# Side-chain preferences at a helical surface of a Variovorax DUF3606 protein

The surface covered by the binder lies mostly along one helix of the target, a DUF3606 domain-containing protein from Variovorax. Charged and polar side chains occupy one end of this helix, a leucine sits near its middle, and small alanines and valines lead from there into a loop. The binder is an 82-residue minibinder that meets this surface with its second and third helices.

Target sequence: MTTPATSPARLFIPPIADSATERSIDVTDPRDIDYWTEALGVTETELRLAVAAVGSSVQDVRDHLGC

Starting binder sequence: SSSVRREVASEILRAAEENLGNLEAAQIAVITVIIRALQNYKSPEARRAIRELFRSIAPIIENAKTAKELKTKLEAKLAELQ

Backbone model:
Amino acid sequence: MTTPATSPARLFIPPIADSATERSIDVTDPRDIDYWTEALGVTETELRLAVAAVGSSVQDVRDHLGC
Amino acid sequence: SSSVRREVASEILRAAEENLGNLEAAQIAVITVIIRALQNYKSPEARRAIRELFRSIAPIIENAKTAKELKTKLEAKLAELQ
């Protein structure tokens, strides 16, 4: 959850990120791929490399990517 | 678990060969082989072999400039690892 002047809500619900560090990335789900590439600011290739390197834990992937 | 390593290596080379016209597609296909292998092989020994294989080839995947270079360097590296 970042809040650098979070865009004014346009009904965009608050993130359900209260447990984001416990979530897993499902690389077989294109919606998860789209979500995490955008959320982490990486390409699909970079995301898949990270999952292959450290597993699907969001926290481990973020640590690997430096975000 | 050298048979797991050889089977996965063979699949990697097929994935690269099937995508010689598109570097990004080849990278994704090769990485997908690794991820699926980690989902399919549950034993700690097999999973360790797959992760070691990936660690050896990850720089090649990241740094290749063309799909042909990717395939050629993967083939050479995988032959070394036998």

All structures and effects on binding described here come from prediction, and none from laboratory measurement. Each mutant is compared with the template, meaning the best design up to that point.

In the starting model, Q27 of binder helix 2 rests against target T45. Along the same helix, I28 meets target E44 and R48, I31 meets R48 and L49, and I35 meets V27, R48, V51 and A52. From binder helix 3, R51 hydrogen-bonds to the target backbone at A52 and A53, F54 lies across L49, A52 and A53, and both I61 and E62 lean on L49.

## Charged residues at the two ends of the site

Introduced into the starting design, E24K shifts predicted binding unfavorably. Binder E24, in helix 2, only grazes target T45, yet with lysine there the complex has no reliably modelled arrangement. So light a contact does not explain the loss, and the template keeps its glutamate.

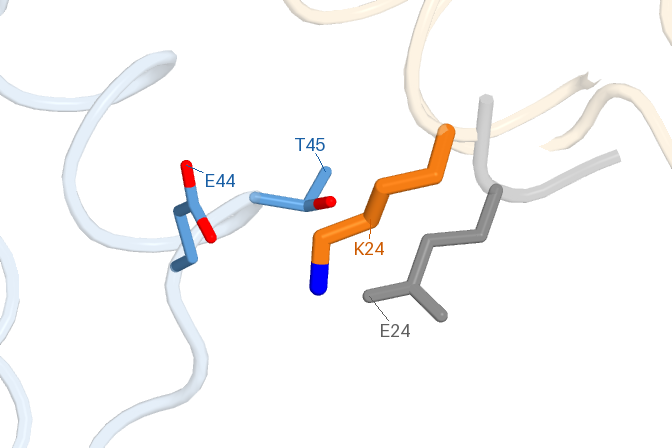
E24K near target E44 and T45, with the old side chain in gray, the new one in orange and target residues in blue. Each close-up shows one of several predicted models, with close polar atoms joined by dashes; the discussion ignores those that don't recur across predictions.

Where R51V is made, the binder's predicted affinity falls. The arginine reaches from helix 3 to hydrogen-bond with the backbone of target A52 and A53, and the valine mutant cannot be placed with confidence. Carbonyl groups near the end of a helix often lack partners within it, and a short, nonpolar valine cannot supply one. This probably accounts for the decline, and R51 stays.

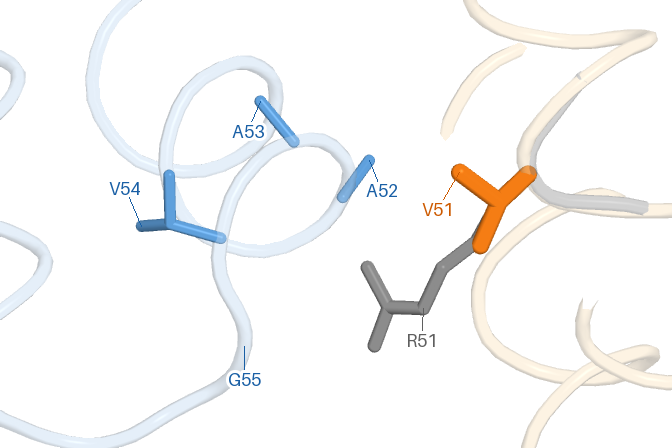
R51V, laid onto the template's pose, with target A52, A53, V54 and G55.

## Helix 3 opposite the target's alanines

The computed effect of F54Y on binding is detrimental. Binder F54 covers target L49, A52 and A53, whereas the tyrosine mutant yields no dependable binding geometry. Tyrosine keeps the ring and lengthens it with a hydroxyl, for which this nonpolar patch may offer neither room nor a partner. The change is dropped.

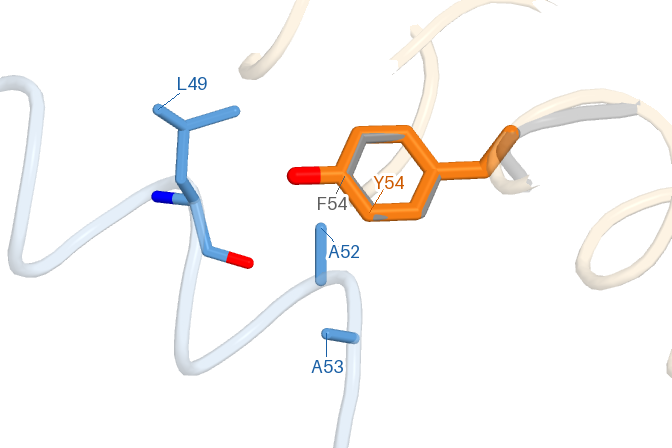
F54Y, superimposed on the template's pose, with target L49, A52 and A53.

F54N is predicted to be highly beneficial relative to the template. The asparagine only brushes target A52 and A53, giving up the phenylalanine's broader contact. Elsewhere, binder Q27 gains a hydrogen bond to target T45, and binder E62 comes near the similarly charged target E46. Since less contact at position 54 accompanies a better outcome, the ring may have been keeping the helices from settling together. This mutant becomes the template.

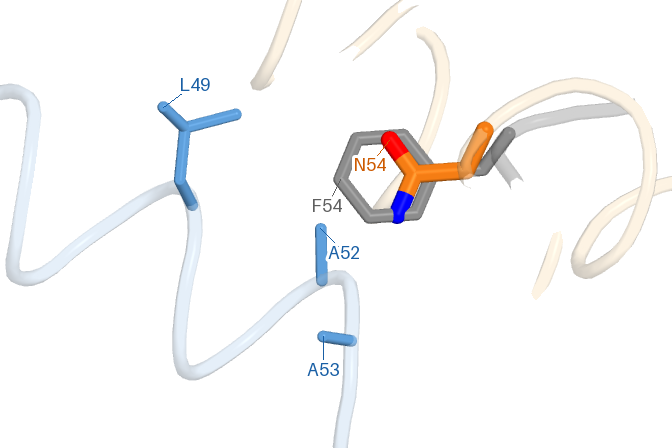
F54N beside target L49, A52 and A53.

In models of the complex, the N54H mutant binds far less favorably than the new template. The asparagine's light touch on target A52 and A53 gives way to an uncertain placement of the binder. Histidine is also polar, but it restores a rigid ring, suggesting that size and shape matter here more than polarity alone. N54 is retained.

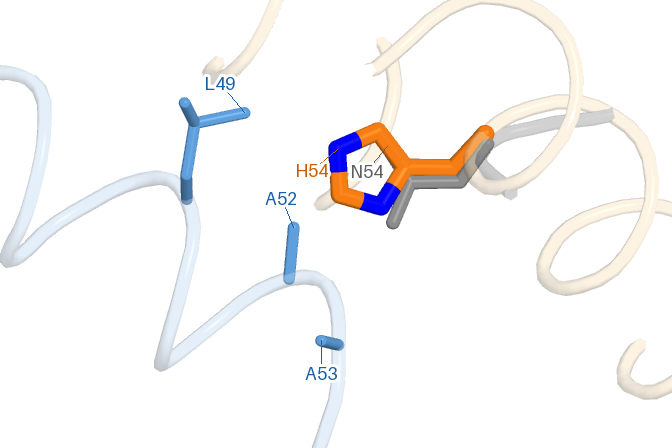
N54H, laid onto the template's pose, with target L49, A52 and A53.

## Around the end of the target helix

Placed in the template, L38R shifts predicted binding favorably. The leucine, in binder helix 2, scarcely reaches target A52. The longer arginine lies against target V54 and hydrogen-bonds to its backbone, while binder I34 comes to rest on A52. Arginine seems suited to this end of the helix because it pairs a nonpolar stem with a tip that donates hydrogen bonds. R38 is carried forward alongside N54.

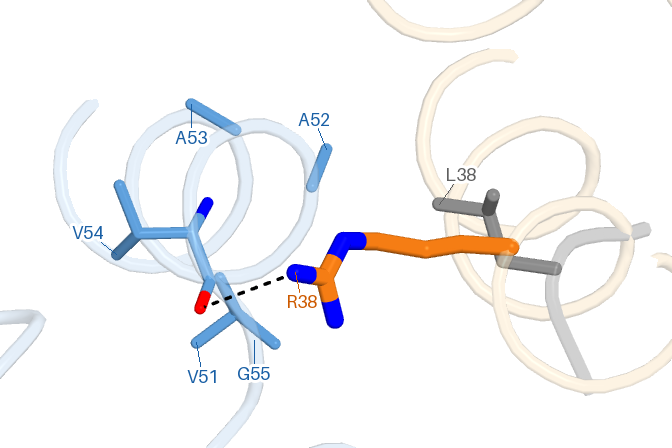
L38R with target V51, A52, A53, V54 and G55.

With P44S, predicted affinity is essentially preserved. Neither proline nor serine at this position in binder helix 3 makes a persistent contact with the target, which is consistent with the neutral result. The template keeps P44.

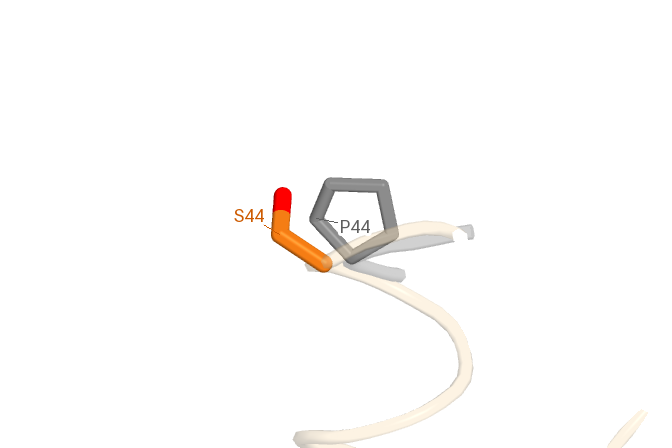
P44S, with no target residue close enough to be drawn.

The modelled effect of R38K is strongly detrimental. Binder R38 holds target V54 through both side-chain contact and a backbone hydrogen bond, but the lysine mutant finds no well-defined position on the target. Because the positive charge is conserved, the arginine's reach and its flat guanidinium group are the likely requirements. R38 stays.

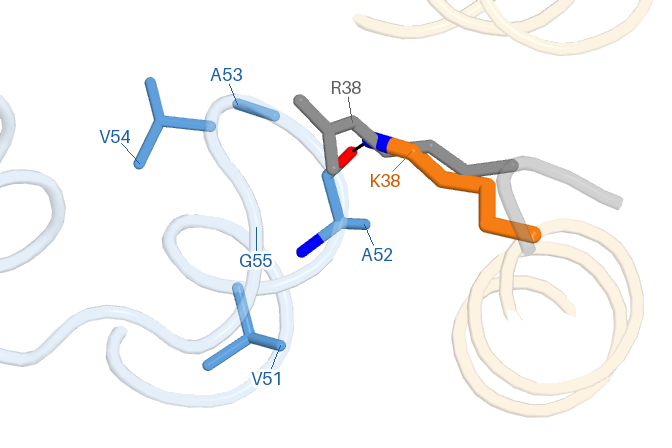
R38K with target V51, A52, A53, V54 and G55.

## The surface around target L49

N54H, now tried with R38 present, is predicted to be very detrimental to binding. In this template the asparagine skims target L49, A52 and A53, and replacing it again leaves the complex unresolved. The added hold on target V54 apparently cannot compensate for a ring at binder position 54, so the template is unchanged.

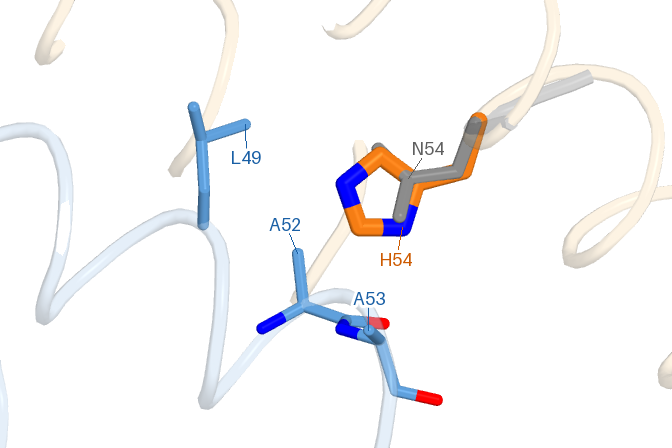
N54H, overlaid on the pose of the R38 template, with target L49, A52 and A53.

In the computed complex, the I31V mutant binds much less favorably than the template. Both isoleucine and valine at this helix 2 position sit against target R48 and L49, so the contact partners alone do not explain the loss. Valine is shorter by one carbon and may fill the space between those side chains less completely. I31 is kept.

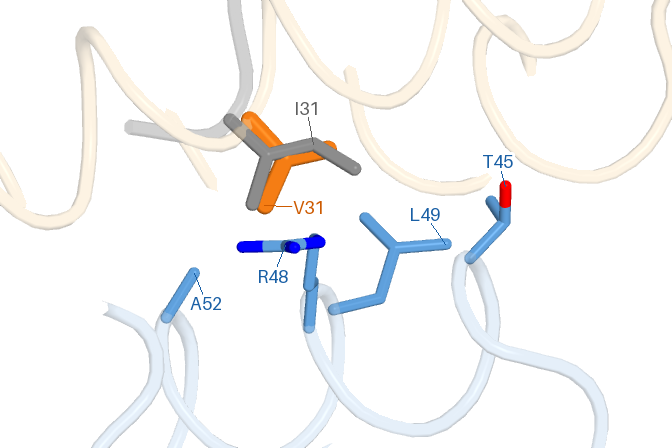
I31V with target T45, R48, L49 and A52.

I34L, when placed in the template, moves predicted binding in a favorable direction. The isoleucine in helix 2 presses on target A52, while the leucine makes only glancing contact with L49 and A52. The gains appear on binder helix 3, where N54 now hydrogen-bonds to the backbone of target L49 and A58 settles against that leucine. Moving the side-chain branch away from the backbone plausibly lets the neighboring helix seat more closely. L34 joins R38 and N54 in the template.

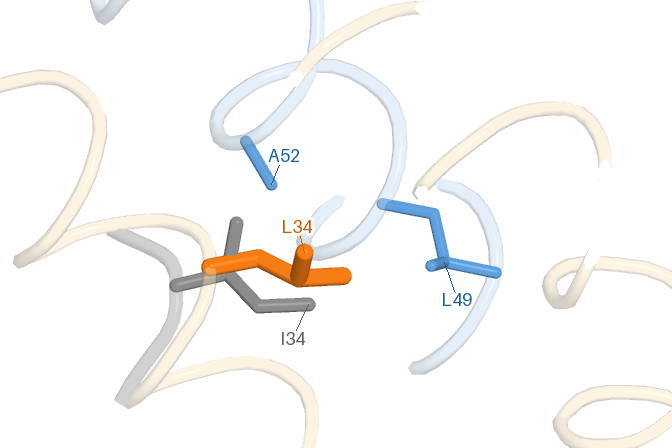
I34L opposite target L49 and A52.

Where I61H is made, predicted affinity drops sharply. Binder I61 gives target L49 an aliphatic partner on helix 3, and the histidine mutant has no trustworthy docked arrangement. A flat, polar ring is probably a poor match for the leucine's nonpolar surface. The isoleucine remains.

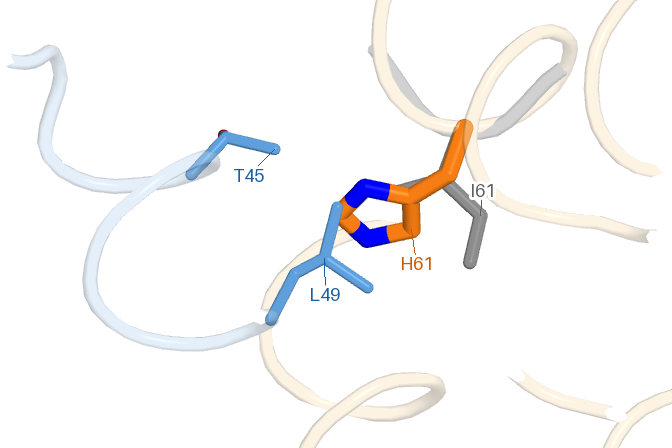
I61H, laid onto the template's pose, with target T45 and L49.

## The polar margins

The predicted effect of E24K on the current template is neutral. Binder E24 now lies near target E44, a pairing of like charges, and lysine turns this into a salt bridge. The lack of benefit may reflect the site's position at the rim, where water weakens charge interactions. The same change was unfavorable in the starting design, so its effect depends on the rest of the binder. E24 is kept.

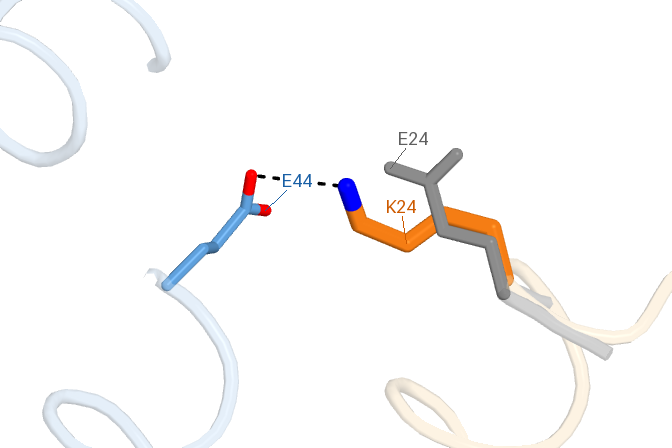
E24K beside target E44.

E62S is likely to be neutral for binding, according to the prediction. Binder E62 leans on target L49 while lying close to the negative charge of E46. Serine removes that charge pairing but only grazes target T45 and L49. The relief and the lost contact may cancel, or both may be minor. The change is not adopted.

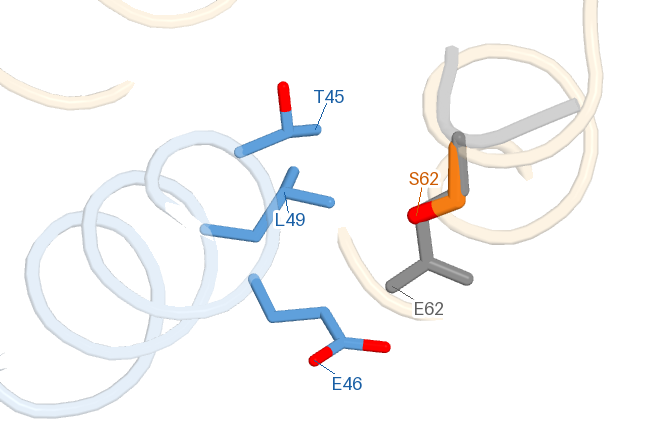
E62S with target T45, E46 and L49.

In models built with L34 present, the R38K mutant binds far less favorably than the template. The arginine covers target V54 and G55 and hydrogen-bonds to the V54 backbone, whereas lysine keeps only the nonpolar contact with V54. Binder N54 also loses its hydrogen bond to the backbone of target L49. This suggests that R38 helps to position the wider interface, and it is again retained.

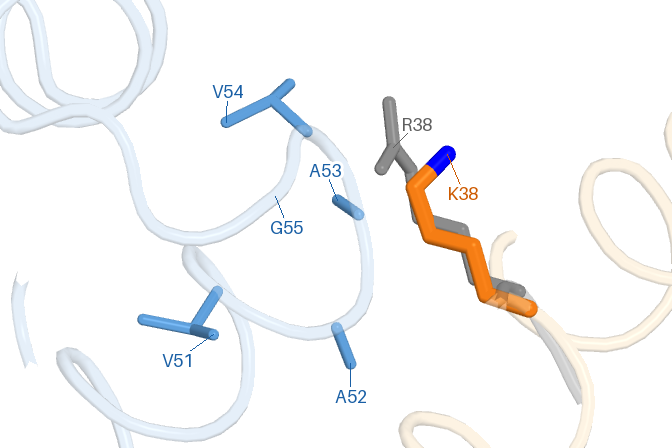
R38K in the L34 template, with target V51, A52, A53, V54 and G55.

## Helix 3 beside target T45 and L49

Introducing E62K leaves predicted binding about where it was. Lysine keeps the glutamate's contact with target L49 and ends the like-charge pairing with E46, though it forms no salt bridge. Together with the serine mutant, this implies that charge at binder position 62 matters little. E62 stays.

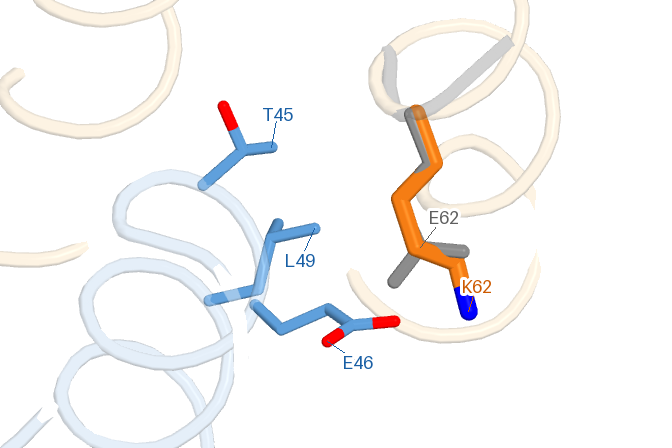
E62K with target T45, E46 and L49.

With I61R, the binder's predicted affinity falls steeply. The isoleucine's contact with target L49 gives way to a complex that cannot be modelled with confidence. Like histidine, arginine brings a polar group to a position that appears to need compact hydrocarbon. The template keeps I61.

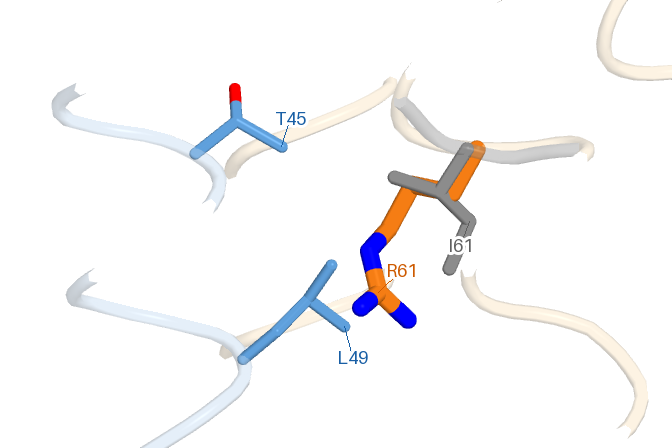
I61R, superimposed on the template's pose, with target T45 and L49.

## What the target asks of a binder

The best design combines F54N, L38R and I34L. It is predicted to bind far better than the starting design, and its interface is modelled with confidence.

Final binder sequence: SSSVRREVASEILRAAEENLGNLEAAQIAVITVLIRARQNYKSPEARRAIRELNRSIAPIIENAKTAKELKTKLEAKLAELQ

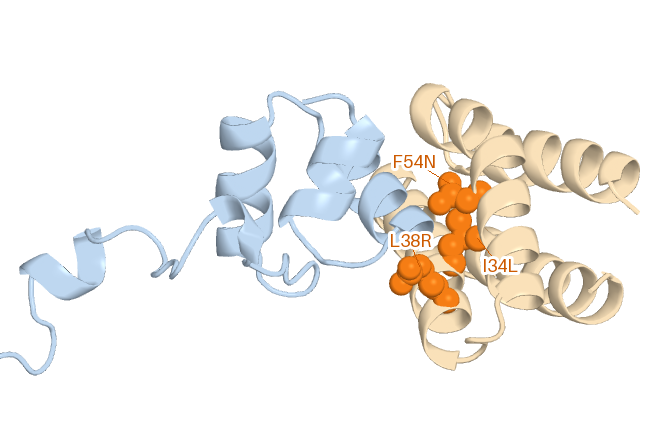
The whole final complex, with the target in pale blue, the binder in pale orange and the side chains that differ from the start as orange spheres.

The predictions favor an aliphatic core around target R48 and L49. Binder I31 meets both, and I61 and A58 close on L49. Isoleucine is preferred to valine at position 31 and to histidine or arginine at 61, while leucine is preferred at 34 despite its light contact. Binder I28, on target R48, and I35, on V51 and A52, extend this core, although neither is varied here.

The models also favor hydrogen bonds to the target's backbone. Binder position 38 calls for arginine, which reaches the backbone of V54, and position 54 for a compact asparagine, which reaches that of L49. Lysine at 38 and rings at 54 are best avoided. So is valine in place of binder R51, on the evidence of the starting design, although that arginine is not among the main contacts of the final model.

In the improved templates, serine at binder position 44 and charge complementarity to target E44 or E46 bring no predicted gain. The predictions chiefly reward a close fit around target L49 and hydrogen-bond donors that can reach the target's backbone.